# Mutating a minibinder against an electron transfer flavoprotein domain

Our target is the electron transfer flavoprotein alpha/beta-subunit N-terminal domain-containing protein from unclassified Devosia, possibly just one domain of it.

Target sequence: MFELAAAKLVWDLDEVKTFDLRAQAVETALSAVEPGARLILALGEGSDSQKLASLLTANGFGRSILTLIENLGQGDEQLRSQMAEFFMLADVGRNAICAVSVVAVPQGAPTSNTTPGPWG

Starting binder: RRYPNFSFKLSPAQMKEAAAEFKKVKNDEESLIRLGREILKSGSEDLYAFFLNLAYIRDPKRYERVYDALSN

Every structure and every verdict on binding here comes from a prediction, with nothing measured.

## 1. F6Y+A19W

The starting binder is our first reference, the design to beat. Its F6 makes a backbone hydrogen bond with the target's S81, and its A19 grazes the target's K8 and V10.

Variant F6Y+A19W is predicted to behave as a severely compromised binder. No reliable pose emerges. Tryptophan may be too bulky here, but we cannot separate the two mutations.

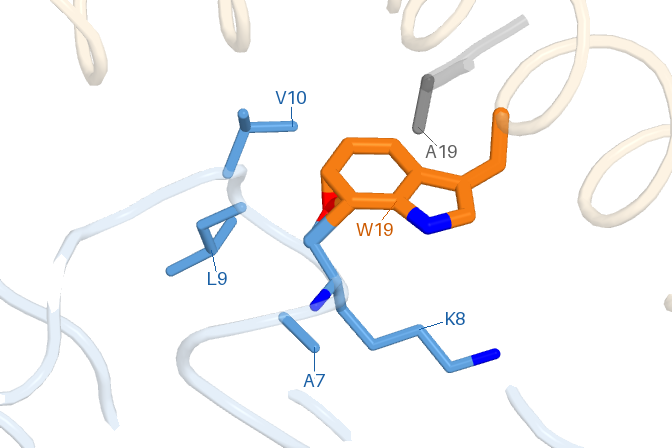
A19W beside target residues A7 to V10, with the old side chain gray, the new one orange and the target blue. Throughout, dashed lines are the polar contacts of just the one model drawn; a bond that most other predictions lack is treated as absent in the text.

## 2. N53M+R58Q

In the binder's third helix, N53 hydrogen-bonds to the target's S81. R58 bonds to the target's V10 backbone and R38, bringing two positive charges together.

Carrying N53M+R58Q, the modelled complex appears more stable, so this becomes the reference. M53 lies against the target's L79 and S81, while Q58 reaches the L9 backbone and keeps its backbone bond to R38. Relieved repulsion and added hydrophobic contact may both help.

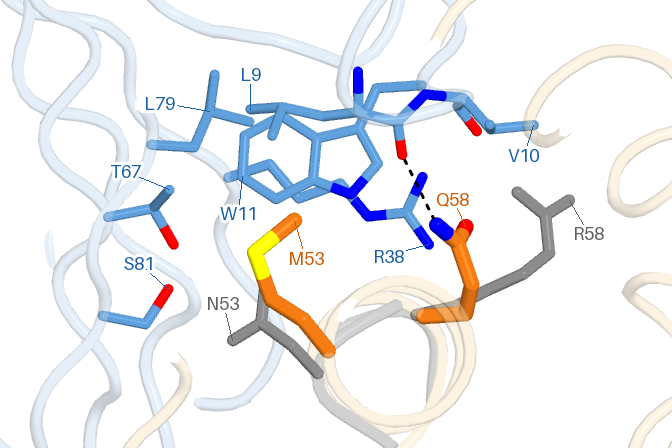
R58Q and N53M among target residues including L9, R38, L79 and S81.

## 3. I57F+Q58D

The binder's I57 nestles against the target's L9 and W11, with backbone bonds to W11 and S101. Q58 holds the bonds we just saw.

With I57F+Q58D in place, the target is predicted to be engaged far worse, with no dependable pose. Aspartate might seem a good partner for the target's R38, but it is shorter than glutamine, and phenylalanine may overfill the neighboring site.

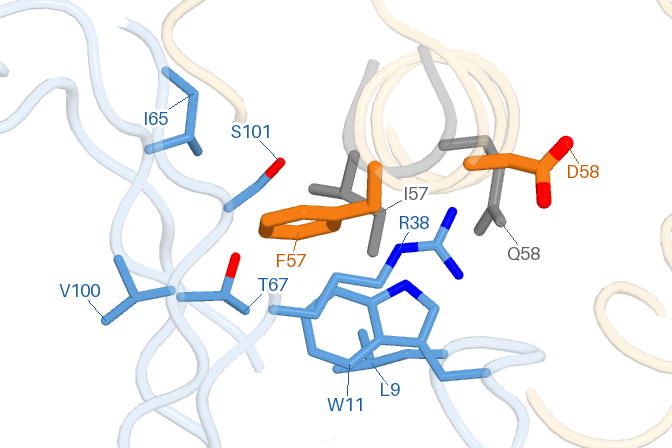
I57F and Q58D near target residues L9, W11, R38 and S101.

## 4. L54N+P60K

The binder's L54 rests on the target's L9 and V10, and P60, in the fourth helix, touches the target's V103.

In this model, L54N+P60K appears to leave the binder much worse at binding, and its placement is uncertain. Both mutations put polar groups against greasy surfaces, which plausibly costs hydrophobic burial.

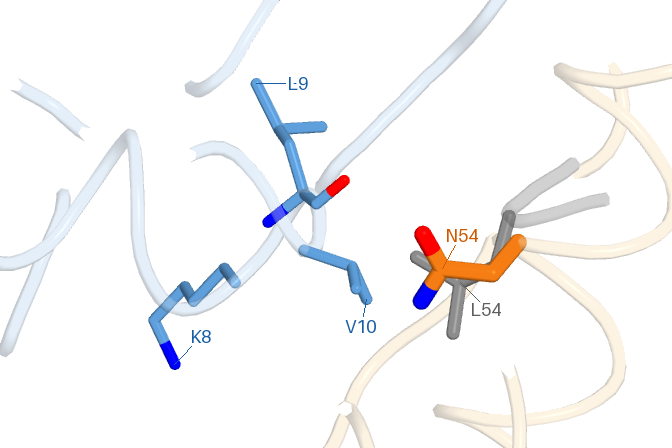
L54N beside target residues K8, L9 and V10.

## 5. M15R+P60V

M15, in the binder's first helix, lies against the target's E77 and L79. P60 again starts on the target's V103.

The binder with M15R+P60V should, by prediction, bind more avidly, and it becomes the reference. R15 forms a salt bridge with E77 and bonds to its backbone while still touching L79. V60 keeps the V103 contact. Arginine probably suits this spot by offering both a greasy stem and a charged tip, though valine may contribute.

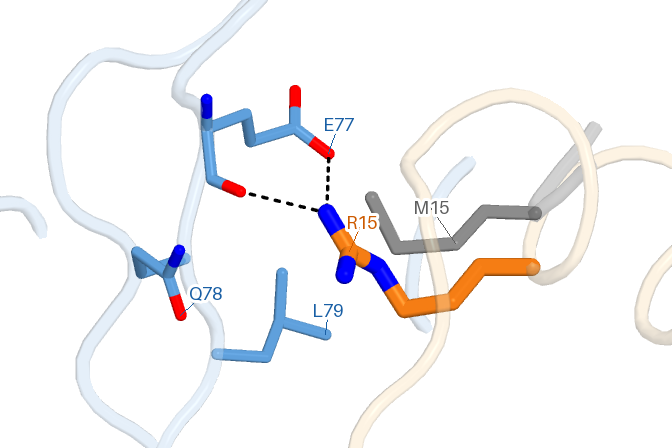
M15R with target residues E77, Q78 and L79.

## 6. P12V+F22A

In that same helix, P12 brushes the target's Q74, G75 and E77, while F22 covers the target's V10.

Should P12V+F22A be adopted, we expect the target to be held more weakly. V12 gains contact with E77, but A22 no longer reaches the target. Losing the ring over V10 is the likelier cost.

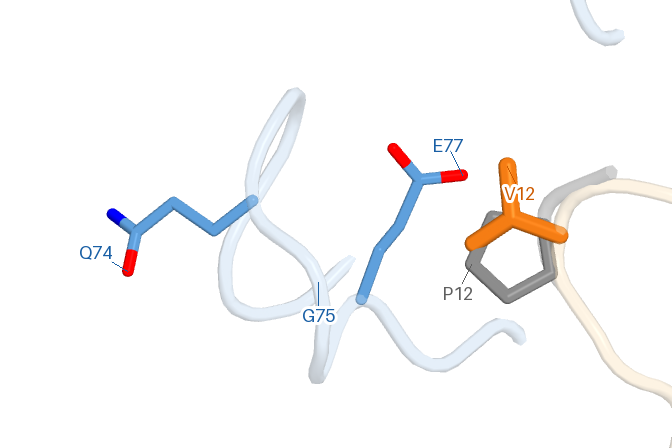
P12V near target residues Q74, G75 and E77.

## 7. R2K+Q58I

The binder's R2 has no lasting contact, whereas Q58 bonds to the target's L9 backbone and R38.

Variant R2K+Q58I behaves as a compromised binder in the prediction. K2 stays uninvolved. I58 touches the target's V10 and keeps the backbone bond to R38, but its side chain cannot hydrogen-bond to L9, which probably matters.

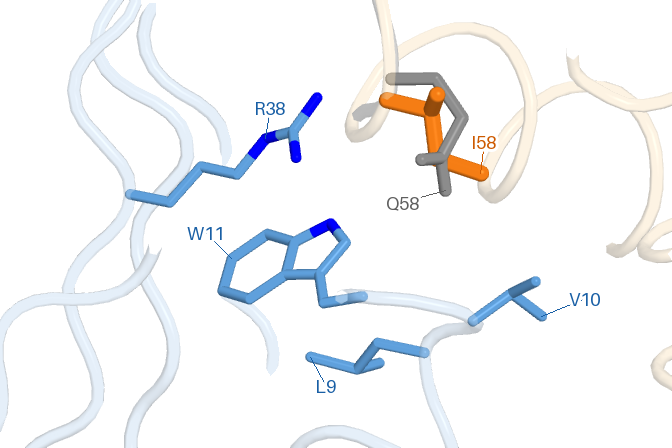
Q58I with target residues L9, V10, W11 and R38.

## 8. Y3W+F22A

Y3, in the binder's opening loop, leans on the target's R63, M83 and F86. F22 sits over the target's V10.

Carrying Y3W+F22A, the computed complex appears less stable. W3 keeps R63 and M83 but loses F86, and A22 again lets go of V10. Two setbacks sharing F22A suggest that ring matters, although neither isolates it.

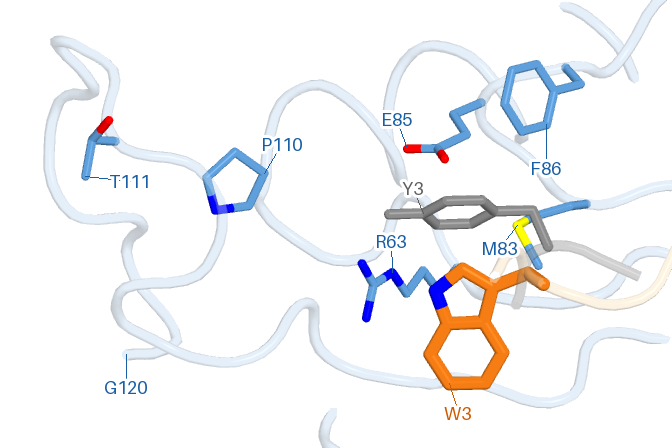
Y3W among target residues including R63, M83 and F86.

## 9. R1S+Y56S

The binder's R1 makes no sustained contact. Y56 bonds to the target's R63 backbone and lies against its I65 and V103.

With R1S+Y56S in place, the target is predicted to be engaged better, and we have a new reference. S1 remains free, and S56 only skims the target's I65 and S101. The contacts do not explain this gain.

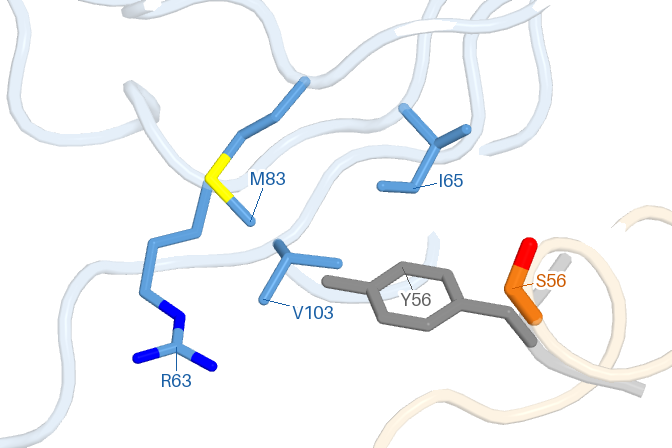
Y56S near target residues R63, I65, M83 and V103.

## 10. R15F+Q58I

This candidate replaces two polar binder residues: R15, paired with the target's E77, and Q58, bonded to its L9 backbone.

In this model, R15F+Q58I appears to leave the binder far worse at binding. F15 touches the target's K8 and L79, but the E77 and L9 bonds vanish, as does the hold of the binder's K26 on the target's V10. Greasy contact apparently cannot replace these polar links.

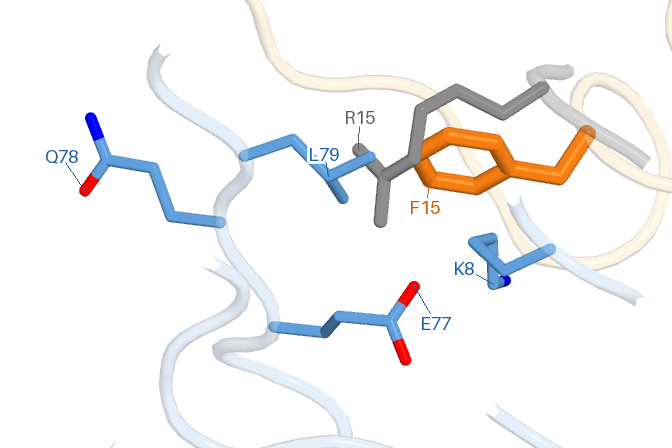
R15F with target residues K8, E77, Q78 and L79.

## 11. F8H+F22D

Two binder rings change here: F8, on the target's L79, and F22, on its V10.

The binder with F8H+F22D is expected to bind far less avidly, and no trustworthy pose appears. Burying aspartate against valine is probably costly, and histidine may add to the trouble.

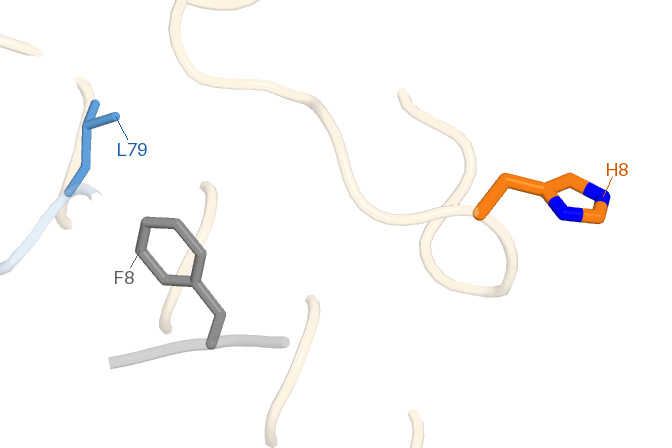
F8H beside the target's L79, with the variant laid onto the earlier design's pose.

## 12. F22T+I57L

The binder's F22 covers the target's V10, while I57 fits among its L9, W11, I65 and S101.

Should F22T+I57L be adopted, the predicted hold on the target becomes much weaker, without a convincing pose. Leucine branches differently from isoleucine, so shape may matter at 57, but losing F22 could also be responsible.

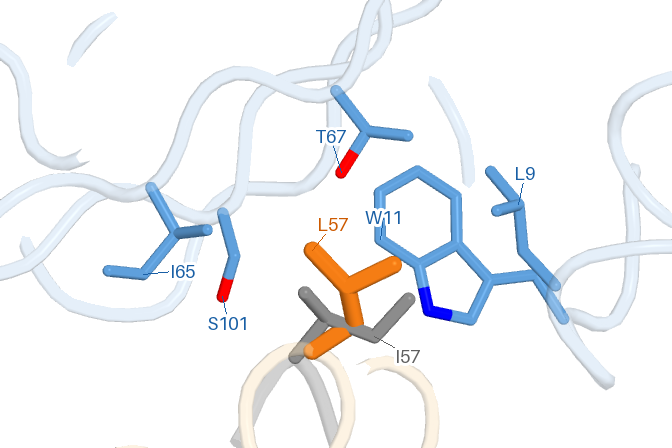
I57L among target residues L9, W11, I65, T67 and S101.

## 13. A19E+M53I

The binder's A19 just reaches the target's V10, and M53 rests against its S81.

Variant A19E+M53I is modelled as a badly compromised binder. Yet E19 forms a salt bridge with the target's K8, and I53 touches its L79 and S81. Meanwhile, the binder's R15 loses the E77 backbone bond and L79 contact, and sits near the positive K8. The new bridge may come at R15's expense.

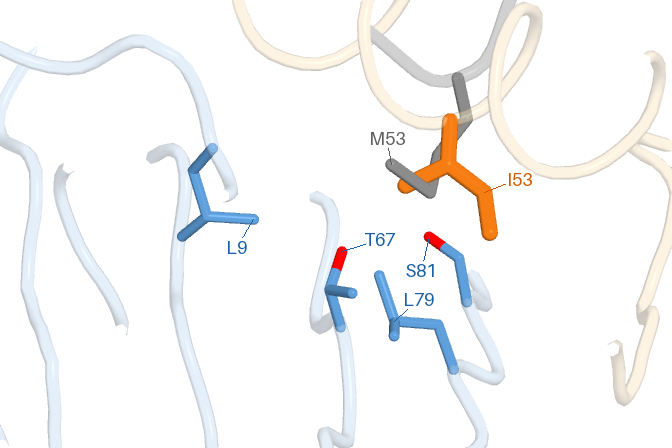
M53I with target residues L9, T67, L79 and S81.

## 14. A13S+V60R

The binder's A13 has no regular partner, and V60 touches the target's V103.

Carrying A13S+V60R, the predicted complex appears about as stable as the reference, which we keep. S13 stays unengaged. R60 bonds to the target's R63 backbone and lies along I65 and V103, but the binder's I57 loses its bond to S101, perhaps offsetting the gain. Since position 60 tolerates a positive charge, L54N becomes the likelier culprit in candidate 4.

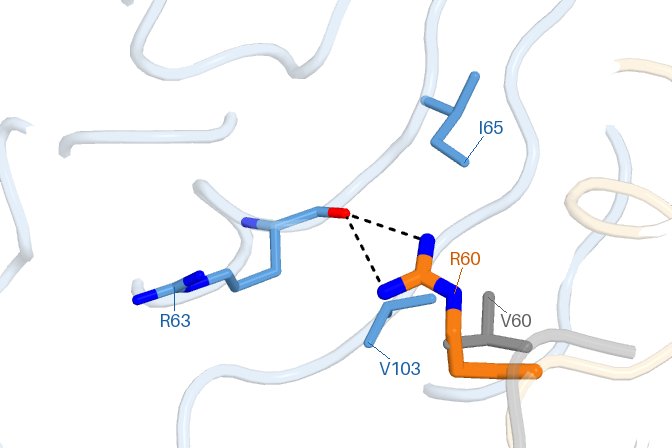
V60R near target residues R63, I65 and V103.

## 15. P4T+F8L

In the binder's opening loop, P4 grazes the target's S81 and Q82, and F8 touches its L79.

With P4T+F8L in place, the target is engaged about equally well in the model, so the reference stands. Neither new residue keeps a steady contact, while the binder's K26 gains a salt bridge with the target's D12. F8 looks dispensable, which points toward F22D in candidate 11.

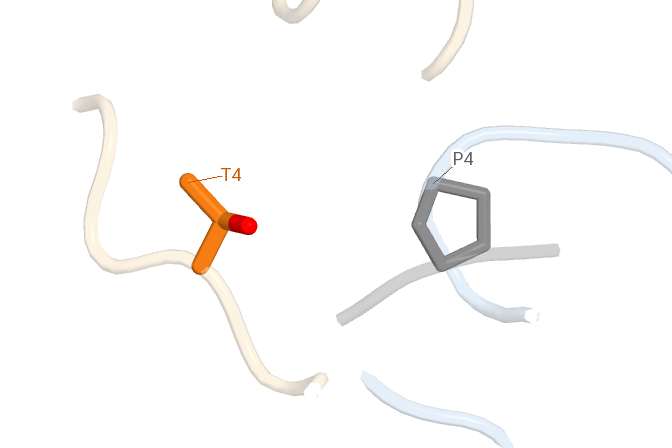
P4T, with the old binder laid onto the new pose and no target residue close enough to draw.

## 16. N5P+E45R

The binder's N5 lightly touches the target's S81 and Q82. E45, in the third helix, has no stable contact.

In this model, N5P+E45R appears to leave the binder better at binding, and we adopt it. Neither residue gains a partner, but the neighboring P4 settles against the target's I65, S81 and Q82, while the binder's F6, F8 and M53 lose contacts. Consecutive prolines may stiffen the loop, though we cannot exclude a role for R45.

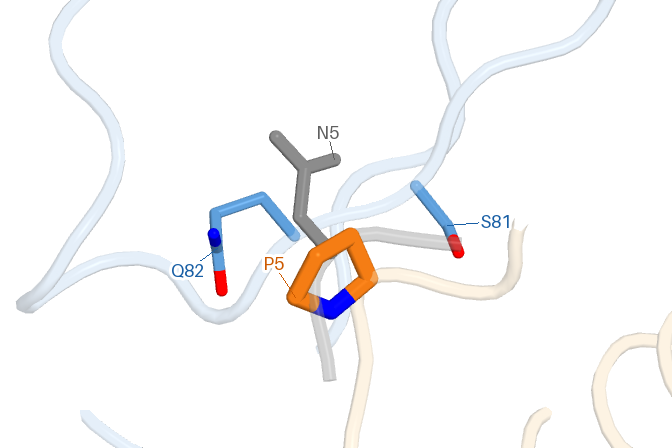
N5P beside target residues S81 and Q82.

## What the target wants

The best design carries R1S+N5P+M15R+E45R+N53M+Y56S+R58Q+P60V. It is predicted to bind far better than the start, with a confidently modelled interface.

Final binder: SRYPPFSFKLSPAQRKEAAAEFKKVKNDEESLIRLGREILKSGSRDLYAFFLMLASIQDVKRYERVYDALSN

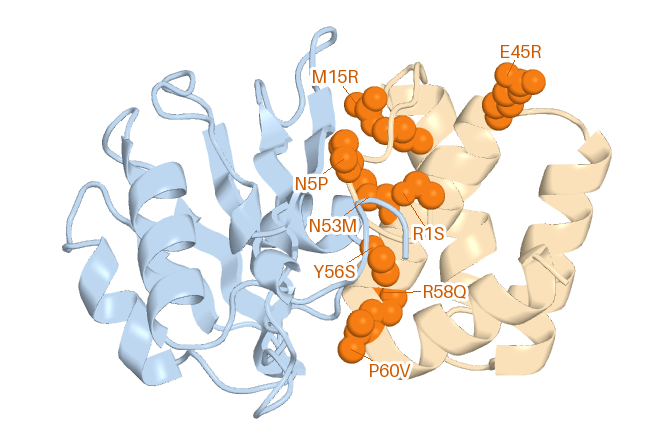
The final complex, with the target pale blue, the binder pale orange and side chains that differ from the start as orange spheres.

Remembering that every mutation came in a pair, we can say the predictions favor hydrophobic cover for the target's L9, V10 and W11, supplied by the binder's F22, L54 and I57. Around that core, they favor arginine at 15 for the target's E77 and neutral, hydrogen-bonding glutamine at 58 for its L9 backbone. The binder's K26 adds links to the target's V10 and D12, while Y3 and P4 cover its M83. Binder positions 8 and 60 look more forgiving, and a small serine serves at 56.

The predictions discourage small or polar residues at binder position 22, a polar residue at 54, reshaping I57, enlarging A19, and trading R15 or Q58 for purely greasy side chains.